Engineer: This site on a leucine-rich repeat domain-containing protein from Streptococcus anginosus asks a binder to satisfy the backbone hydrogen bonds of an exposed strand while covering hydrophobic side chains that lie beside charged ones.

The target is MSGNRLTSLAGIEAAKNLTSFTAAQNQIQSLNISGTQSSLKELSLSGNALKNLEGVNQFKTLENLDVSKNKITSVAISTPNNIITYIDLSHNFIPKSELELNENRIPKALA

The starting 72-residue minibinder is MERERMIIRLGRFEFEVLIEMERDARGRITHLELYIRIRLRSGRPMTPEERREAEEQARVVRRLVRGLYPVA

Folding the sequences together gives this model.
């Protein structure tokens, strides 16, 4: 339900057959839910009010995450999630001070 | 050796991240290597200035991926 006044994803954990969910242009402030979601593969929350990615690990099957046009300032994740293969973070507020720990494997030839 | 691939869009860039990892018998990651290919979302070649910006943003991309694939 795009273009709506949703403020949270509460209740989505009970939608056991849901593989794709879109709630663009709402006011969702957090990915946190009360438990885990075990069916969604695609979650589109473009144009919401997310400030970070906390709670993303509660979506156990999630492969594609669109969080463009949010208010994200930090990409730190406190627990691992090894199934995501696509994330759109465009049009957020991530500052350069989010420097990564010791990475030395960006070959210039990798283009 | 285990390999995964991730696409991350950040700003005007698209980052293709190739993730190579080794795990112990308990499934914990013991070694992680990241190889990043960067393109403008427009598809045109980057200028040197845009490449410099893209390399700064690649630091954010690595932090995100290392949070998803933490080394034990």
């Amino acid at each position: 339900m795009s273009g709506n006044r949703l403020t949270s994803l509460a209740g989505i954990e009970a939608a056991k057959n849901l593989t794709s969910f879109t709630a663009a242009q709402n006011q969702i402030q957090s990915l946190n839910i009360s438990g885990t979601q075990s069916s969604l593969k695609e979650l589109s929350l473009s144009g919401n009010a997310l400030k970070n990615l906390e709670g993303v690990n509660q979506f156990k099957t999630l492969e594609n995450l669109d969080v463009s046009k949010n208010k994200i300032t930090s990409v730190a994740i406190s627990t691992p999630n090894n199934i995501i293969t696509y994330i759109d973070l465009s049009h957020n507020f991530i500052p350069k001070s989010e420097l990564e720990l010791n990475e030395n494997r960006i070959p210039k030839a990798l283009a | 050796m285990e390999r995964e691939r991730m696409i991350i869009r950040l700003g005007r860039f698209e980052f293709e991240v190739l993730i190579e990892m080794e795990r112990d018998a308990r499934g914990r990651i013991t070694h992680l290597e990241l190889y990043i290919r960067i393109r403008l979302r427009s598809g045109r070649p980057m200028t040197p200035e845009e490449r410099r910006e893209a390399e700064e943003q690649a630091r954010v991309v690595r932090r995100l991926v290392r949070g998803l694939y933490p080394v034990a």

How do they meet?

Analyst: Every structure and effect here is computed, and none comes from a binding measurement. The binder's first strand pairs through Ile7 and Arg9 with the target backbone between Thr85 and Ser90. Its helix lays Val60, Leu64 and Leu68 across target Val75 and Ile77, and its Tyr69 and Pro70 meet target Asn82 and Pro80. Residues belong to the binder unless I call them the target's.

Engineer: What does p.Gln57Tyr do?

Analyst: It scores far above the start and becomes the running best. Gln57, on the helix, has no lasting partner, whereas tyrosine rests against target Lys96. The broad ring probably suits the hydrocarbon stretch of that lysine.

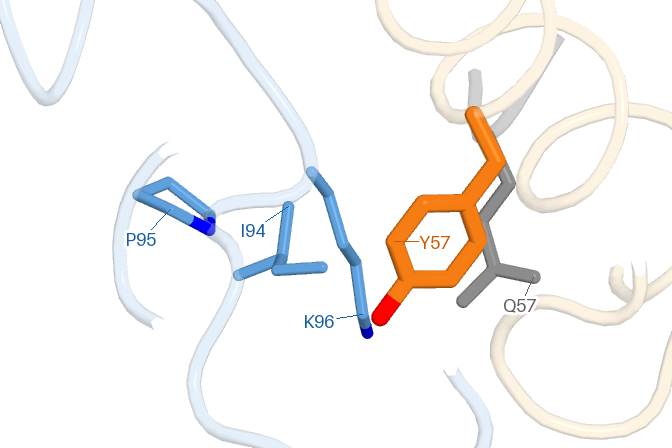
The p.Gln57Tyr replacement, with the old side chain gray, the new one orange, and target Ile94, Pro95 and Lys96 blue. Only one of the repeated predictions is pictured each time, with dashes for its possible hydrogen bonds; the description keeps to bonds found in a majority of the models.

Engineer: And p.Val60Ala + p.Leu68Val?

Analyst: This mutant is far inferior by the score. Both shortened helix residues only graze the target, and the hydrogen bonds to target Asn81 and Asn82 disappear. Insufficient reach is a plausible cause, though neither replacement is isolated.

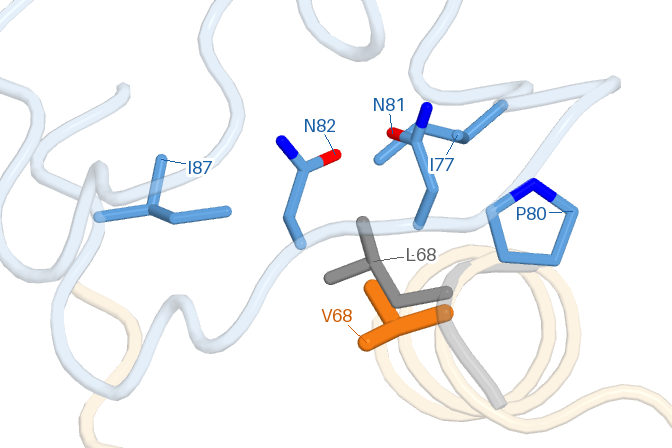
p.Leu68Val beside target Ile77, Pro80 and Asn81.

Engineer: How about p.Met6Leu + p.Leu68Lys?

Analyst: The predicted effect is strongly negative, and no reliable binding geometry emerges. Met6 normally lies against target Thr85, and Leu68 against target Ile77, where a charge may be unwelcome.

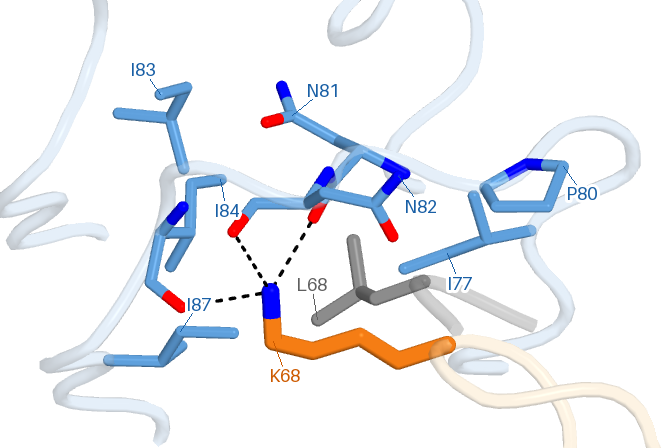
p.Leu68Lys with target Ile77, Asn81 and Ile84.

Engineer: What follows from p.Met6Lys + p.Arg9Gln?

Analyst: It is expected to reduce affinity greatly. Gln9 preserves the strand pairing but loses arginine's hydrogen bond to target Tyr86, and Tyr69 loses its bond to target Asn82. Lys6 bonds to the backbone of target Ile84, apparently without compensating.

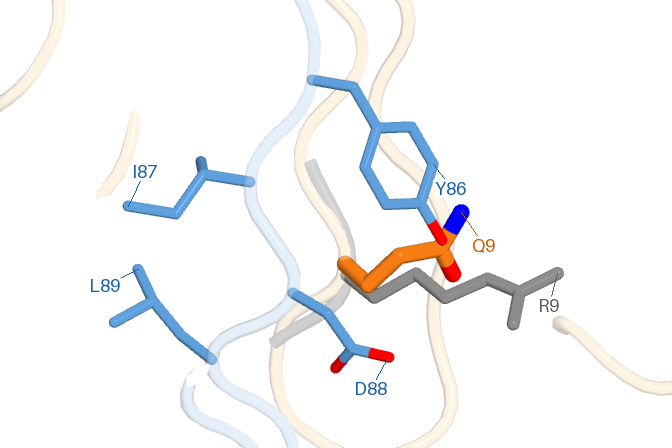
p.Arg9Gln near target Tyr86 and Asp88.

Engineer: What about p.Tyr57Val?

Analyst: It scores below the running best. Valine still touches target Lys96, but Glu53 no longer leans on that lysine. I infer that the larger ring supports this cluster better.

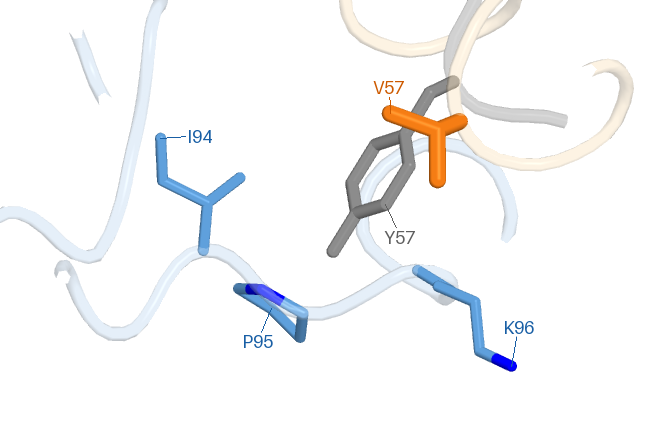
p.Tyr57Val beside target Ile94, Pro95 and Lys96.

Engineer: And p.Arg5Lys + p.Glu53Ala?

Analyst: That is computed to be unfavorable. Strand position 5 only brushes target Thr85 either way, while alanine on the helix removes the salt bridge to target Lys96. The lost charge pair is the likelier cause.

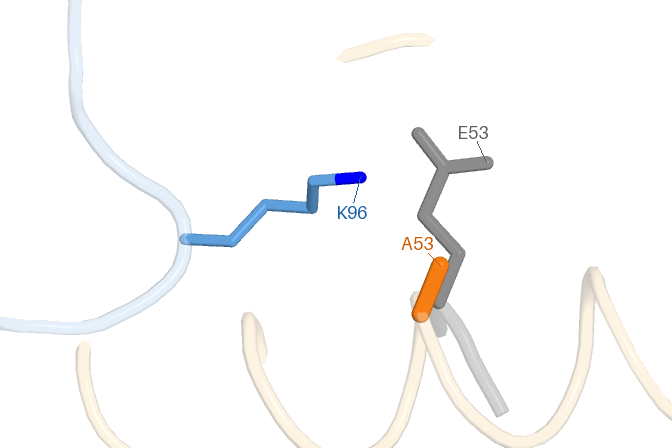
p.Glu53Ala with target Lys96.

Engineer: How does p.Tyr69Phe fare?

Analyst: It is inferior by the score. The ring in this loop stays against target Asn82, but without the hydroxyl it cannot bond to that residue's backbone. Some polarity on the ring seems useful.

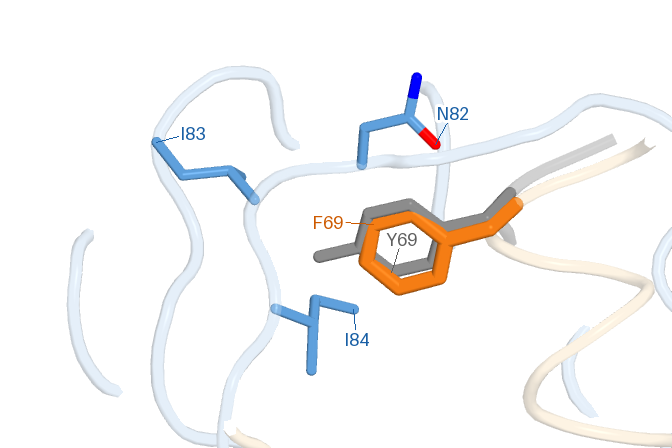
p.Tyr69Phe near target Asn82, Ile83 and Ile84.

Engineer: What happens with p.Val60Leu + p.Pro70Val?

Analyst: It scores far below the running best, and its placement is uncertain. Leucine may crowd the spot where Val60 meets target Val75, or losing proline's rigid ring may loosen the loop at target Pro80.

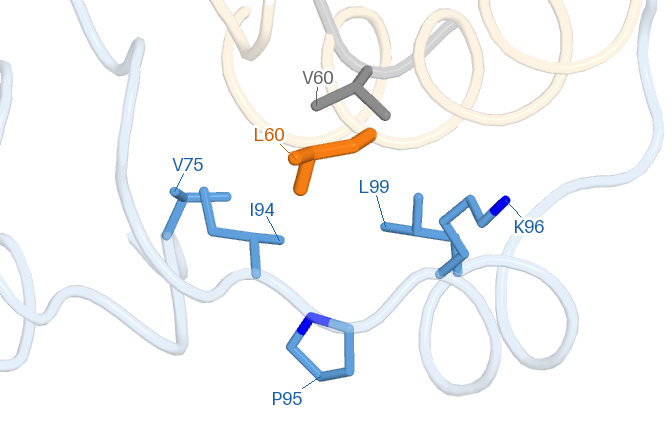
p.Val60Leu beside target Val75 and Ile94.

Engineer: And p.Ile29Val + p.Leu64Asn?

Analyst: This is computed to be highly unfavorable, with no dependable model of the complex. Ile29 sits in a loop without a stable target partner, whereas Leu64 covers target Val75 and Ile77. Suspicion therefore falls on putting a polar amide over hydrocarbon.

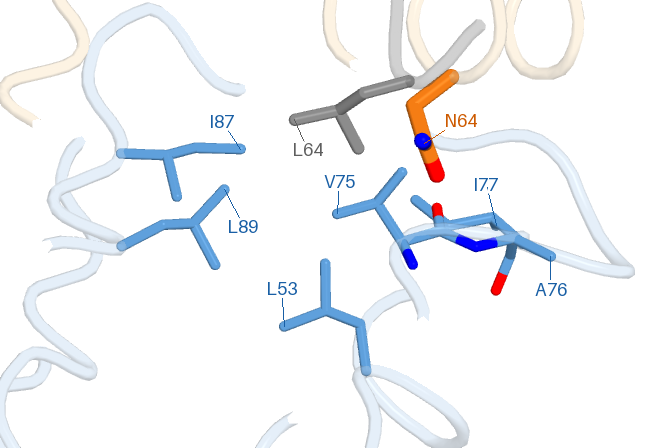
p.Leu64Asn, laid onto the earlier design's pose, with target Val75, Ile77 and Ile87.

Engineer: What does p.Glu4Gln + p.Arg12Asp give?

Analyst: It is superior by the score, and both replacements carry forward. Gln4 lightly touches target Asn82, where glutamate has no lasting contact, and Met6 now reaches target Ile84. Loop position 12 has no regular partner before or after, so the contacts explain the gain only partly.

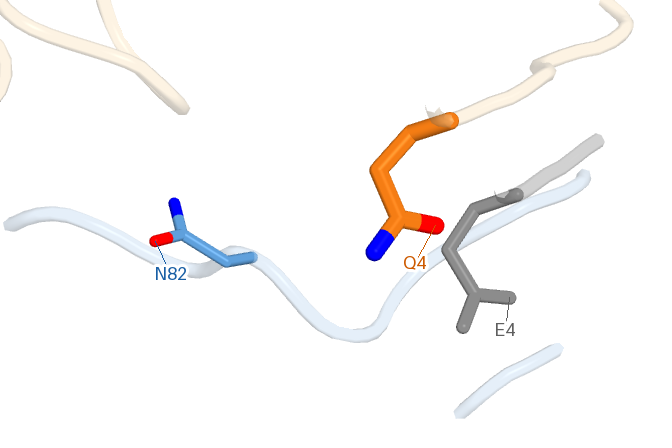
p.Glu4Gln with target Asn82.

Engineer: How about p.Ile7Tyr + p.Pro70Trp?

Analyst: The predicted effect is negative. Position 7 keeps its strand pairing and its contact with target Tyr86, and position 70 still meets target Pro80. These unchanged contacts do not explain the decline.

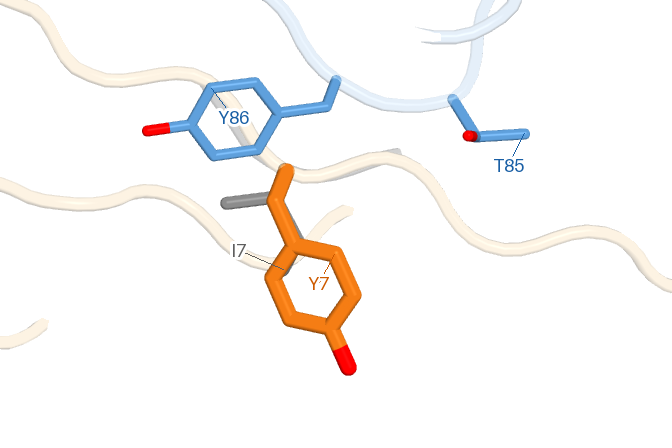
p.Ile7Tyr beside target Thr85 and Tyr86.

Engineer: And p.Leu64Lys + p.Pro70Tyr?

Analyst: It is expected to reduce affinity sharply, and the binder cannot be placed with confidence. Burying a charge where leucine covers target Val75 and Ile77 is probably costly, though losing the proline at target Pro80 may contribute.

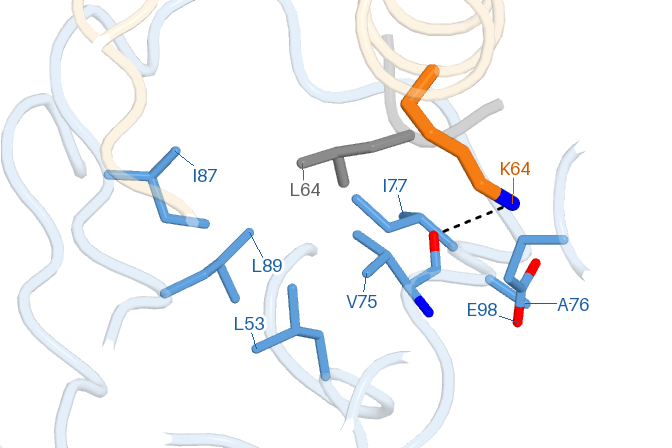
p.Leu64Lys among target Val75, Ile77 and Ile87.

Engineer: What about p.Arg66Trp + p.Tyr69His?

Analyst: It scores about level with the running best, which stays. Helix position 66 makes no persistent contact either way. His69 lies against target Asn82 without tyrosine's hydrogen bond, so a polar ring may suffice, unless the tryptophan offsets a loss.

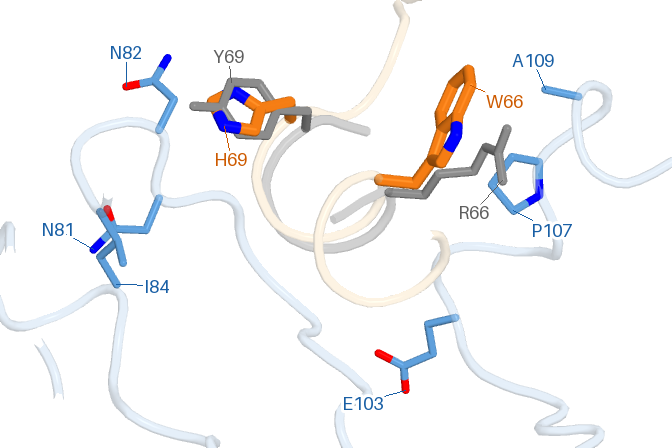
p.Arg66Trp + p.Tyr69His with target Asn81, Asn82, Ile84 and Glu103.

Engineer: How does p.Gln4Glu + p.Gly67Leu do?

Analyst: It is far inferior by the score. Leu67 reaches target Ala76, but Leu64 leaves target Ile77 and Arg63 loses its salt bridge to target Glu98. Bulk in place of glycine may displace the helix. The contacts of position 4 with target Asn82 and of Met6 with target Ile84 also vanish.

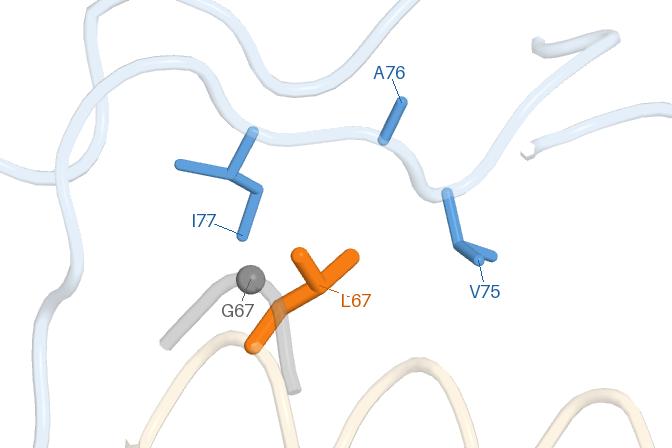
p.Gly67Leu near target Val75, Ala76 and Ile77.

Engineer: And p.Met6Ile + p.Ile7Thr?

Analyst: This pair is expected to enhance affinity and joins the running best. Ile6 keeps methionine's contacts with target Ile84 and Thr85 and adds target Ile87, while Thr7 preserves the backbone pairing. Both are beta-branched, a shape that suits strands. The added hydrophobic contact may outweigh the loss of Arg63's salt bridge to target Glu98.

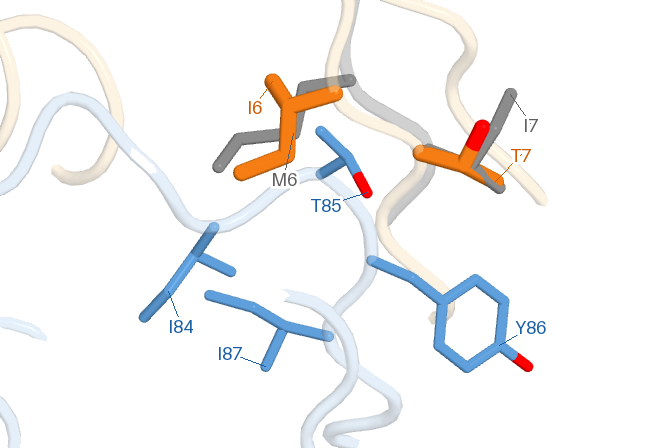
p.Met6Ile + p.Ile7Thr along target Ile84, Thr85, Tyr86 and Ile87.

Engineer: What comes of p.Arg5Trp + p.Ile8Leu?

Analyst: The predicted effect is large and negative. Trp5, like arginine, only skims the target. Leu8 sits more closely against target Ile87, and Arg63 regains its salt bridge, so the contacts leave this result unexplained.

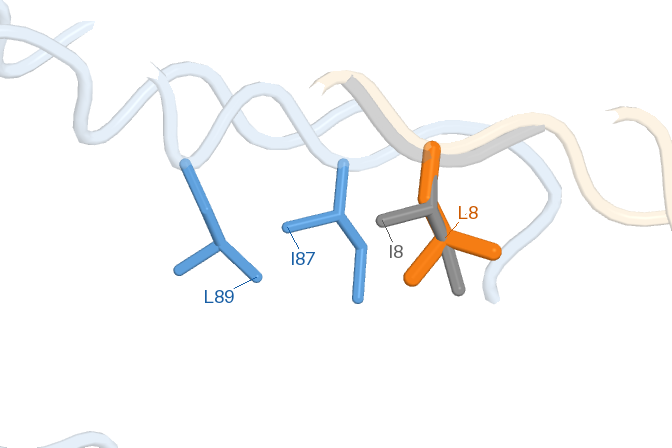
p.Ile8Leu beside target Ile87 and Leu89.

Engineer: How about p.Thr7Ile + p.Glu56Arg?

Analyst: It is computed to be roughly neutral and is not kept. Position 7 holds the same contacts. On the helix, Arg56 gains a salt bridge to target Glu100 while Glu53 loses its bridge to target Lys96, possibly an even trade.

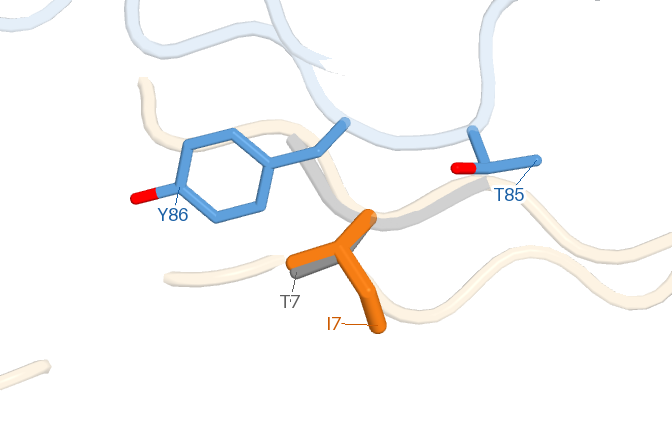
p.Thr7Ile with target Thr85 and Tyr86.

Engineer: And p.Ile6Ser + p.Arg41His?

Analyst: That mutant scores far below the running best. Small, polar serine keeps target Thr85 but gives up target Ile84 and Ile87. In a loop, His41 lacks arginine's hydrogen bond to target Ser90, and Arg9's bond to target Tyr86 also goes. Either replacement could be responsible.

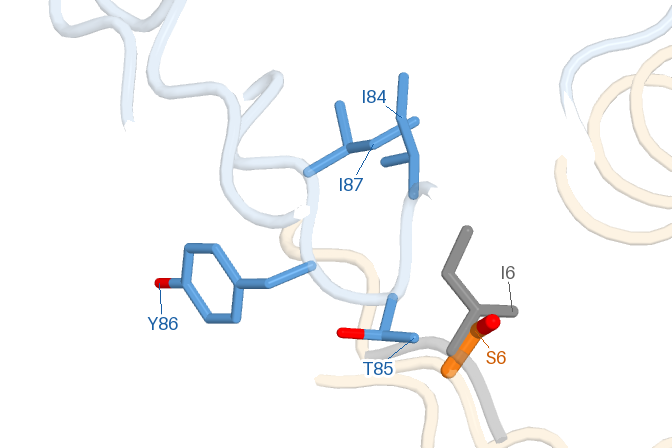
p.Ile6Ser near target Ile84, Thr85 and Ile87.

Engineer: What does p.Val60Arg + p.Tyr69Ile do?

Analyst: It is computed to be very unfavorable, with no trustworthy bound arrangement. Arginine probably fits poorly where compact valine meets target Val75 and Ile94, and isoleucine removes the polar ring beside target Asn82.

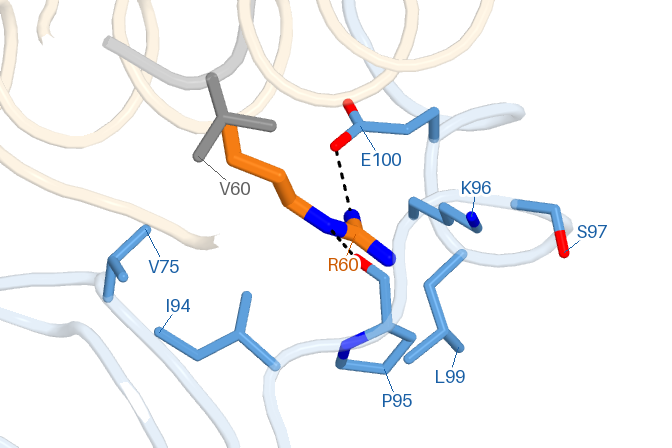
p.Val60Arg among target Val75, Ile94 and Lys96.

Engineer: Which design is best overall?

Analyst: The one carrying p.Glu4Gln + p.Met6Ile + p.Ile7Thr + p.Arg12Asp + p.Gln57Tyr. It scores far above the start, and its interface is predicted with confidence.

Its sequence is MERQRITIRLGDFEFEVLIEMERDARGRITHLELYIRIRLRSGRPMTPEERREAEEYARVVRRLVRGLYPVA

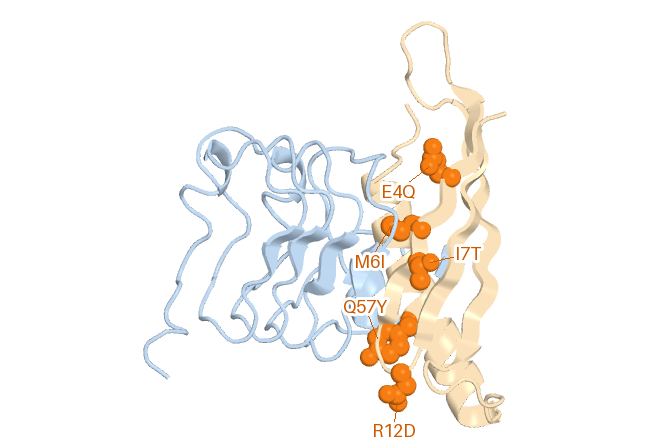
The whole final complex, with the target pale blue, the binder pale orange, and side chains that differ from the start as orange spheres.

Engineer: What does this target want from a binder?

Analyst: The predictions favor a strand paired through positions 7 and 9, with threonine or isoleucine at 7, Arg9 bonding to target Tyr86, and hydrophobic Ile6 against target Ile84 and Ile87. On the helix, they favor aliphatic Val60, Leu64 and Leu68 over target Val75, Ile77 and Ile94, with aromatic Tyr57 and acidic Glu53 at target Lys96. In the loops, they favor a polar ring at 69 and keeping Pro70 and Arg41.

They disfavor charged or polar residues on the hydrophobic helix face, resizing Val60, shortening Leu68 and adding bulk at Gly67. Most of these preferences are inferred from paired replacements; only those at 57 and 69 rest on single ones.